Client: My target is a YbhB/YbcL protein, possibly a single domain of it, and my binder is a nanobody.

Target: MAEPVPAWLAEALPQAGPEHGRLTVARLGGPDLVGRSGFTLRSAAFSDGDALDPSFTAGEEDAVAPPLEWTAPPAGAMELVLVVEDPHAPGAEPFCHWLVWGLAAQKGQLLEGEVPPRVGKNAFGNSEWLLPDPPQGSDPHDYVFQLFALDLPLVQMPGATREELVAAMKDHVVGVALLTGTFARSDEDFEDWDEGDEG

Starting nanobody: QVQLVESGGGLVQPGGSLRLSCAASGSVSYIIRAGWYRQAPGEQRESVASMYQLGVTRYADSVKGRFTISRDNAKNTVALQMNSLKPEDTAVYYCHARIKASGKVRDYWGQGTQVTVSS

The two are predicted to dock like this:
């Protein structure tokens, strides 16, 4: 069910359209939660609103998840959860690229390609960073990194679904940090496929 | 070692249907994107249908409305439902996929499956 983007979310994103109302943060966040107590999320590899390097996408052979770092969450936080979504997917639900929990509620980081403590099912049902691969020729897609600070630890085992985590997080979010990367295929990857004789 | 294996080709009368399947075997994490191509004798290989990450599809004009590409992520398979087949659809059909396997992203081609539409 698509909902309009809340004003507080539109102000917190580098760009926002109607699709951004589908993000998990639109359901679990609120006007006083984003950036609470200076809780912020950044990457050494891209700035908020900027393009993801192809090394984090399906465009490169050795692609891995991008690095992330965050400041201390609000007092009372016991666990951090990361949800990464592309809101531009057709239909009512955003496309889940990464679902991570078990992160300690403190200043921290995930190094480039680091295996997180617990990983849940992405939109393809795999428990890993789902490499961005938007249709060739499309406008850039947003990949919205949503780091939630919770006032309880989660008990879900690795391989849990986004909806299972969202249900467990409801009413327990005490802070949110957001970071947006973008990606569009600007190379002519279609021509590379047409030359498929090169194994 | 990853391989793409096509199945489902054969001989069919005009107006008939066939369903092609392409299965990725080996230690596959997932299929990133996939497509079907075809090549008739003496002609260049042409794109027939493509499926991208978000379920976005693209079709050659000659097959729109008749062919449907789909995927099954649990089985690492991609399918092409071909309805209302015409003699000009006769070709060897190839599956092509970009696949993540063993931490690597690579492109693969199947060996091809013959589709013949004739009365």
């Amino acid at each position: 069910m698509a909902e309009p983007v809340p004003a507080w979310l539109a102000e917190a994103l580098p760009q926002a359209g109607p699709e951004h109302g589908r993000l998990t943060v639109a359901r679990l966040g609120g006007p006083d939660l984003v950036g609470r107590s200076g809780f912020t999320l950044r990457s050494a590899a891209f700035s908020d609103g900027d393009a993801l390097d192809p090394s984090f996408t399906a465009g490169e052979e050795d692609a891995v998840a991008p690095p992330l770092e965050w400041t201390a969450p609000p007092a009372g936080a016991m666990e951090l959860v990361l949800v990464v979504e592309d809101p531009h997917a057709p239909g009512a639900e955003p496309f889940c690229h990464w679902l991570v929990w078990g992160l300690a509620a403190q200043k921290g980081q995930l190094l480039e390609g680091e295996v997180p403590p617990r990983v849940g099912k992405n939109a393809f049902g795999n428990s890993e960073w789902l490499l961005p691969d938007p249709p060739q020729g499309s406008d850039p897609h947003d990949y919205v990194f949503q780091l939630f600070a919770l006032d309880l630890p989660l008990v879900q085992m690795p391989g849990a679904t986004r909806e299972e985590l969202v249900a467990a997080m409801k009413d327990h979010v005490v802070g949110v940090a957001l970071l947006t990367g973008t990606f569009a295929r600007s190379d002519e990857d279609f021509e590379d496929w047409d030359e498929g004789d090169e194994g | 070692q990853v391989q793409l294996v096509e199945s489902g080709g054969g001989l069919v009368q005009p107006g008939g249907s066939l369903r092609l399947s392409c299965a990725a075997s080996g230690s596959v994490s997932y299929i990133i994107r996939a497509g079907w191509y075809r090549q008739a004798p003496g002609e260049q290989r042409e794109s027939v249908a493509s499926m991208y990450q978000l379920g976005v599809t693209r079709y050659a004009d000659s097959v729109k409305g008749r062919f449907t590409i789909s995927r099954d992520n649990a089985k690492n398979t991609v399918a092409l439902q071909m309805n209302s087949l015409k003699p000009e659809d006769t070709a060897v059909y190839y599956c092509h996929a970009r696949i993540k396997a063993s931490g690597k992203v690579r492109d693969y081609w199947g060996q091809g499956t013959q589709v013949t539409v004739s009365s």

What is the site like?

Consultant: It is mostly loops, many of them rich in acidic residues, with some strand residues and nonpolar side chains. The structures and the direction of each binding change are computed predictions, unconfirmed by measurement. Numbering runs sequentially along each chain and follows no antibody scheme.

Client: What does p.Tyr30Gly in CDR1 do?

Consultant: It is predicted to bind far worse. The binder's Tyr30 rests against target Phe124, Asn126, Glu128 and Leu130 and hydrogen-bonds to the Leu131 backbone. The glycine design cannot be placed reliably, plausibly because it loses that anchor and loosens the loop.

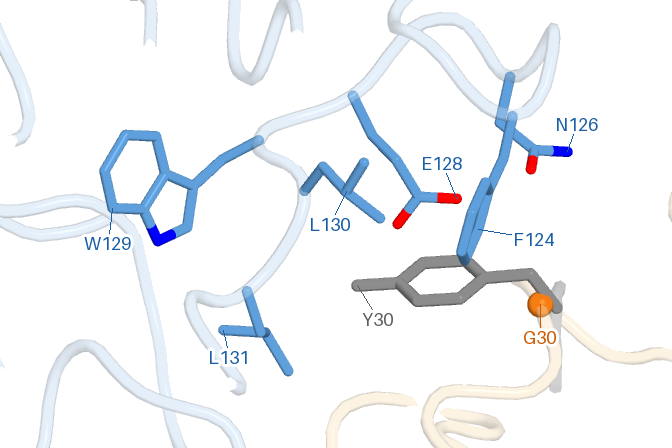
Here p.Tyr30Gly is overlaid on the parent pose near target Phe124 and Leu131, with the old side chain gray, the new residue orange and the target's residues blue. These views use one predicted model apiece and draw its polar contacts as dashes; only those that persist from model to model count as bonds in the text.

Client: And p.Ile32Phe, in the same loop?

Consultant: That design ranks far worse. The binder's Ile32 fits against target Ala58 and Asp133, whereas phenylalanine yields no dependable pose. The ring may be too bulky there.

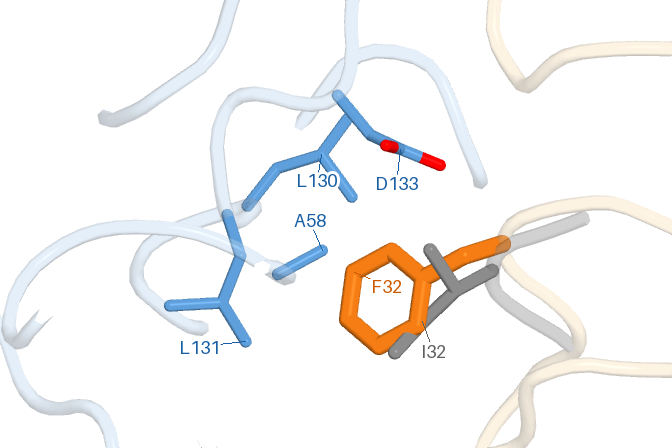
The replacement p.Ile32Phe appears beside target Ala58, Leu131 and Asp133.

Client: How does p.Arg33Thr, also in CDR1, fare?

Consultant: Binding is predicted to be weaker. The binder's Arg33 forms salt bridges with target Asp133 and Asp189 and touches Trp193, though it sits near the like-charged Arg185. Threonine cannot form those bridges, and its own contacts are uncertain.

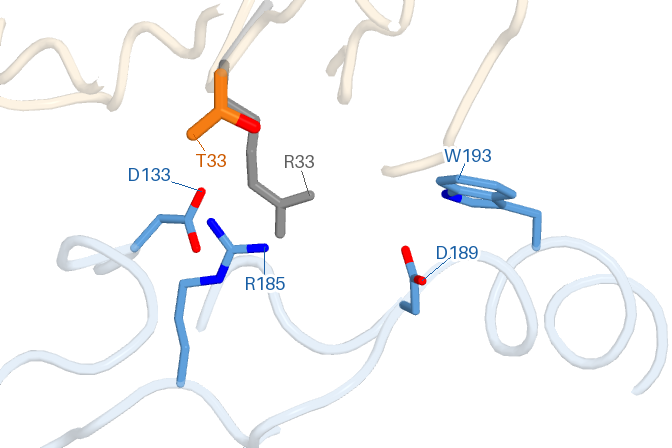
Target Asp133, Arg185, Asp189 and Trp193 surround p.Arg33Thr.

Client: What about p.Arg33Ser?

Consultant: It ranks about the same, so the parent sequence stays. Serine only grazes target Asp133 and Phe190, and a few contacts elsewhere rearrange. Arginine's salt bridges thus seem dispensable, perhaps because repulsion from target Arg185 offsets them.

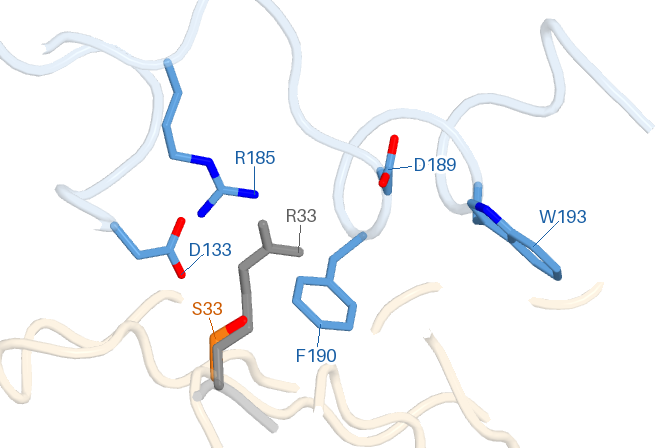
This view shows p.Arg33Ser with target Asp133, Arg185 and Phe190.

Client: And p.Arg33Lys?

Consultant: This one is predicted to bind far worse. Lysine keeps the charge that pairs with the target's aspartates, yet no convincing pose emerges. Neither charge nor the contacts explain why serine is tolerated while threonine and lysine are not.

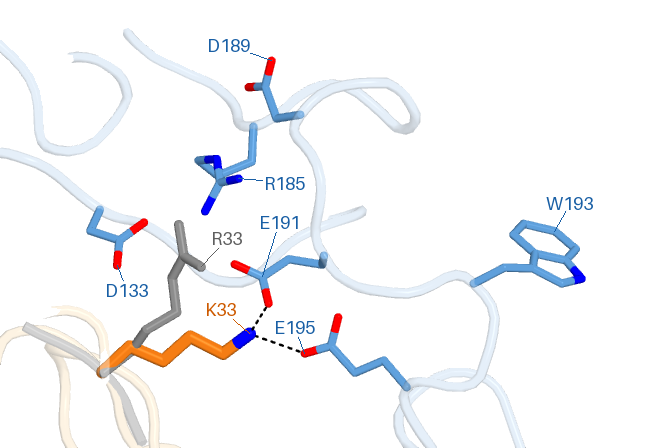
The replacement p.Arg33Lys is drawn among target Asp133, Arg185 and Asp189.

Client: In CDR2, what comes of p.Gln53Ile?

Consultant: The ranking is essentially unchanged, and the parent sequence stands. The binder's Gln53 touches target Phe95, Pro132 and Asp133 and hydrogen-bonds to the backbones of Leu131 and Asp133. Isoleucine instead lies against Phe124, Leu130 and Asp133, while binder Arg33 loses its bridge to target Asp189. Nonpolar gains may balance polar losses.

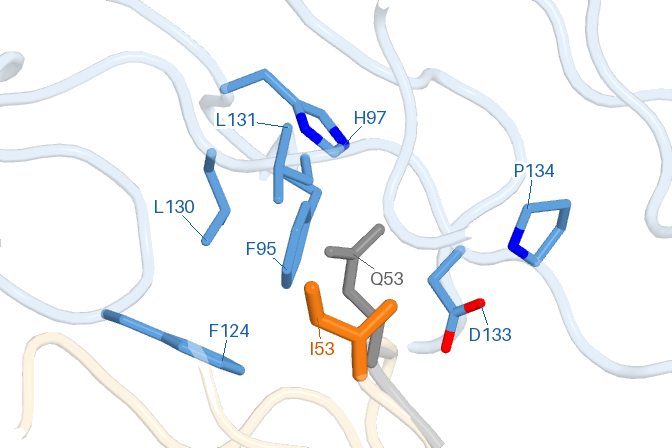
Target Phe95, Phe124, Leu130 and Asp133 frame p.Gln53Ile.

Client: Suppose p.Ala34Val in CDR1 is paired with p.Arg98Tyr in CDR3?

Consultant: The pair ranks far worse. In the parent sequence, Ala34 has no lasting target contact, and Arg98 hydrogen-bonds to the backbone of target Ala58. The new design has no trustworthy pose, and neither replacement can be blamed alone.

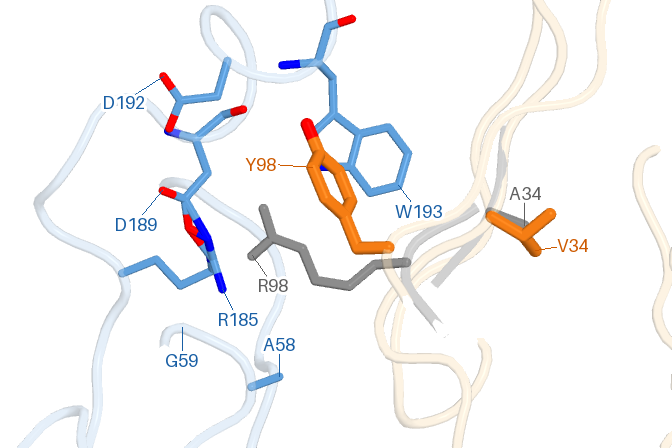
Both p.Ala34Val and p.Arg98Tyr are overlaid on the parent pose near target Ala58, Gly59 and Trp193.

Client: What happens with p.Leu54Tyr in CDR2?

Consultant: It is predicted to bind far more tightly and becomes the parent sequence. The binder's Leu54 touches target Ala89 and Phe95. Tyrosine keeps those, reaches Pro90, Pro134 and Pro135, and hydrogen-bonds to Asp86, His141 and Tyr143. Its ring probably fills a nonpolar pocket while its hydroxyl meets polar partners.

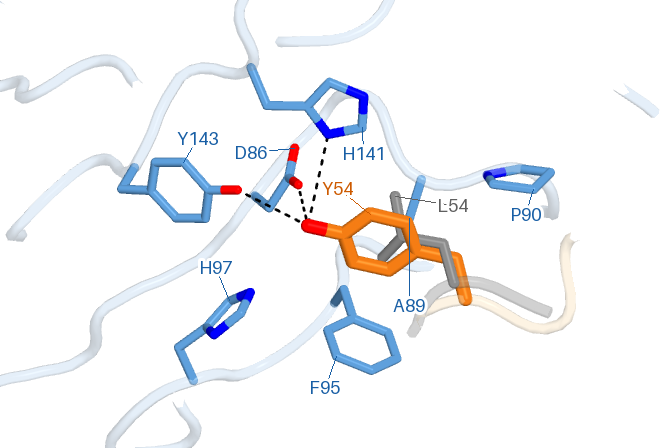
The replacement p.Leu54Tyr is shown with target Asp86, Phe95, His141 and Tyr143.

Client: And p.Gln53Leu, next door?

Consultant: This design ranks better and is carried forward. Leucine gives up glutamine's hydrogen bonds to the target backbone, but keeps touching Phe95 and Asp133 and adds Phe124 and Leu130. Binder Tyr54 also gains a hydrogen bond to target His97. Isoleucine made no difference, so shape may matter alongside hydrophobicity, although the parent sequences differ.

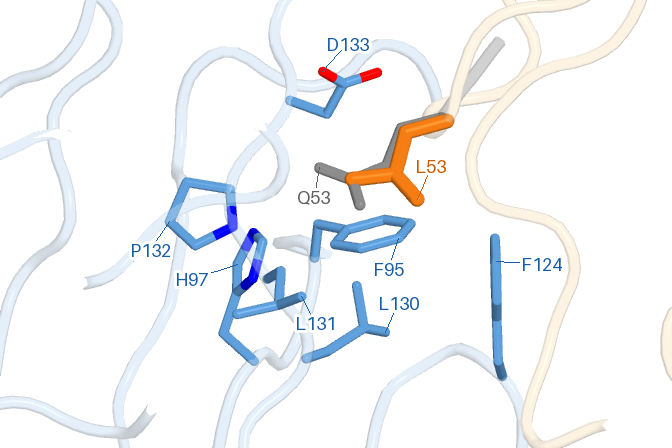
Around p.Gln53Leu lie target Phe95, His97, Phe124 and Leu130.

Client: Back in CDR1, how about p.Tyr30Thr?

Consultant: Predicted binding is far weaker. The binder's Tyr30 still lies on target Phe124, Glu128 and Leu130 and bonds to the Leu131 backbone, while the threonine design cannot be positioned with confidence. Together with glycine, this suggests that the ring's size and reach matter.

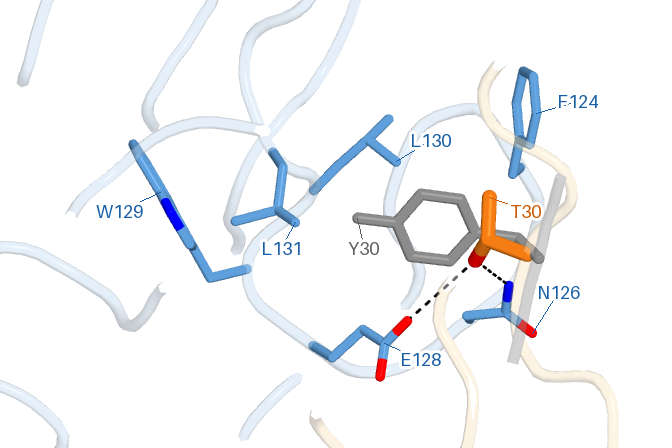
This close-up shows p.Tyr30Thr with target Phe124, Glu128, Leu130 and Leu131.

Client: What does p.Asp107Ser in CDR3 give?

Consultant: It ranks worse. The binder's Asp107 sits near the like-charged target Asp192. Serine hydrogen-bonds to that residue and, through its backbone, to Glu195. Those contacts look favorable and do not explain the result.

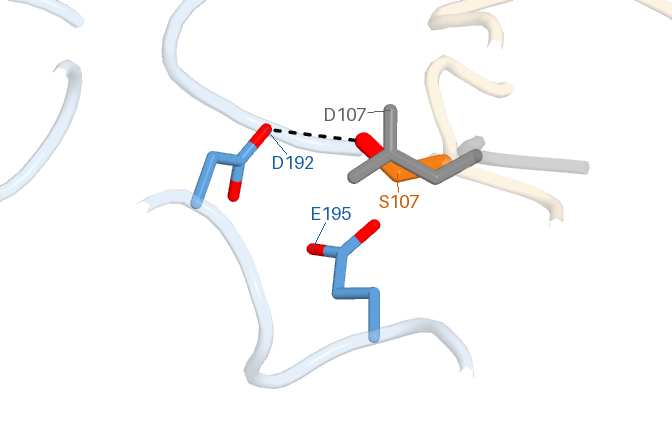
Target Asp192 and Glu195 appear beside p.Asp107Ser.

Client: And p.Tyr52Asp in CDR2?

Consultant: It is predicted to bind better and joins the parent sequence. The binder's Tyr52 touches target Pro135 and hydrogen-bonds to Asp189, whereas aspartate merely brushes Pro135. Binder Tyr54 trades hydrogen bonds with target His97 and Tyr143 for one with His141, and binder Arg33 meets target Arg185. The benefit may be indirect, since the contacts give no clear reason.

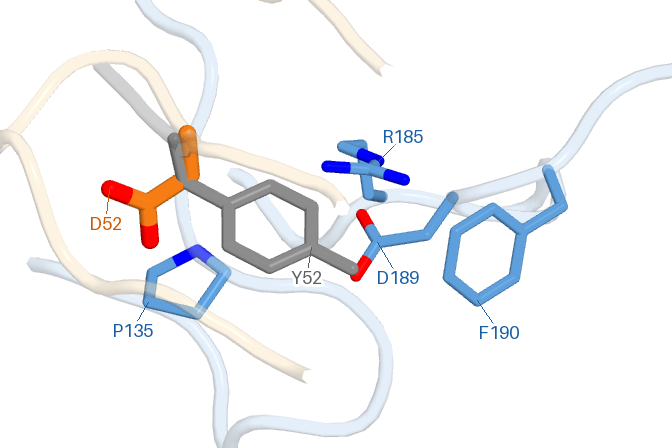
The replacement p.Tyr52Asp is drawn with target Pro135, Arg185 and Asp189.

Client: What about p.Ile32Met in CDR1 with p.Tyr54Ser in CDR2?

Consultant: Together they are predicted to bind more weakly. Methionine keeps target Ala58 but exchanges Asp133 for Leu131. Serine retains only target Phe95, losing tyrosine's other packing and its bonds to Asp86 and His141. An emptier pocket is a plausible cause, but the replacements' effects cannot be separated.

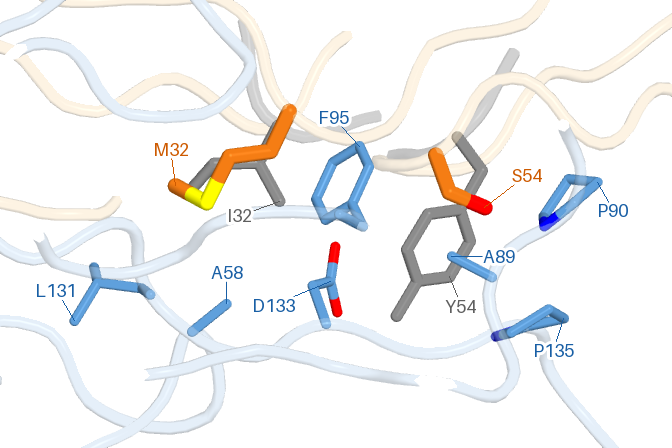
Both p.Ile32Met and p.Tyr54Ser appear with target Ala58, Phe95 and Leu131.

Client: And p.Tyr54Arg alone?

Consultant: That ranks far worse. Arginine forms a salt bridge with target Asp86, bonds to His141 and touches Pro90, Phe95 and Pro135, but loses Ala89 and Pro134. Burying a charge in this largely nonpolar pocket may cost more than the bridge returns.

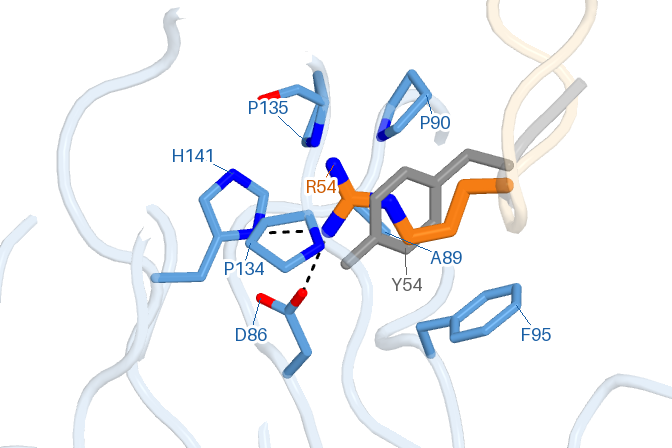
Target Asp86, Pro90, Phe95 and His141 surround p.Tyr54Arg.

Client: How do p.Ser50His and p.Tyr54Leu, both in CDR2, fare together?

Consultant: The design is predicted to bind more tightly, and both are kept. The binder's Ser50 touches target Phe190, whereas histidine lies against Asp189 and hydrogen-bonds to it. Leucine loses tyrosine's hydrogen bonds but still contacts target Ala89, Pro90, Phe95 and Pro135. The pose shifts, and binder Asp52 and Val56 settle against Pro135. Leucine may suit this altered fit, but neither replacement earns the credit alone.

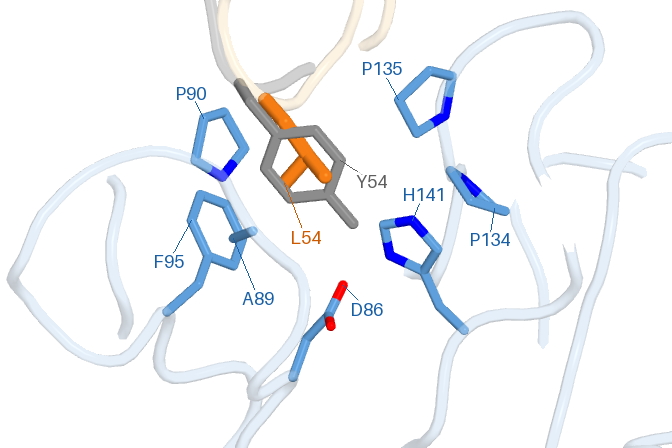
The replacement p.Tyr54Leu is shown among target Ala89, Pro90, Phe95 and Pro135.

Client: Which design is best overall?

Consultant: That one, which is predicted to bind far better than the start and has a confidently modelled interface. It carries p.Ser50His, p.Tyr52Asp and p.Gln53Leu, with position 54 back at leucine.

Its sequence: QVQLVESGGGLVQPGGSLRLSCAASGSVSYIIRAGWYRQAPGEQRESVAHMDLLGVTRYADSVKGRFTISRDNAKNTVALQMNSLKPEDTAVYYCHARIKASGKVRDYWGQGTQVTVSS

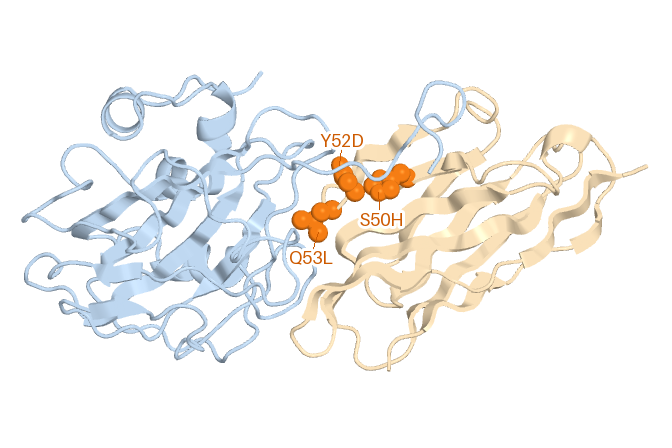
The whole final complex shows the target in pale blue and the binder in pale orange, with side chains that differ from the start as orange spheres.

Client: So what does this target want from a binder?

Consultant: In CDR1, the predictions favor tyrosine at 30, against target Phe124 and Leu130, and isoleucine at 32, against Ala58 and Asp133. In CDR2, they favor leucine at 53, aspartate over tyrosine at 52, and a sizeable uncharged side chain at 54 beside target Phe95: tyrosine, or leucine when paired with histidine at 50.

The modelled interface also matches basic binder residues to target acids: Arg33 to Asp133, Asp187 and Asp189, Arg98 to Asp187, Lys100 to Glu128, Lys104 to Asp62, and Arg106 to Glu61. However, serine is tolerated at 33, and the other positions are not tested individually.

The predictions argue against small residues at binder position 30, phenylalanine at 32, lysine or threonine at 33, arginine at 54 and serine at 107. They also caution against trusting a new salt bridge or hydrogen bond without considering the fit around it.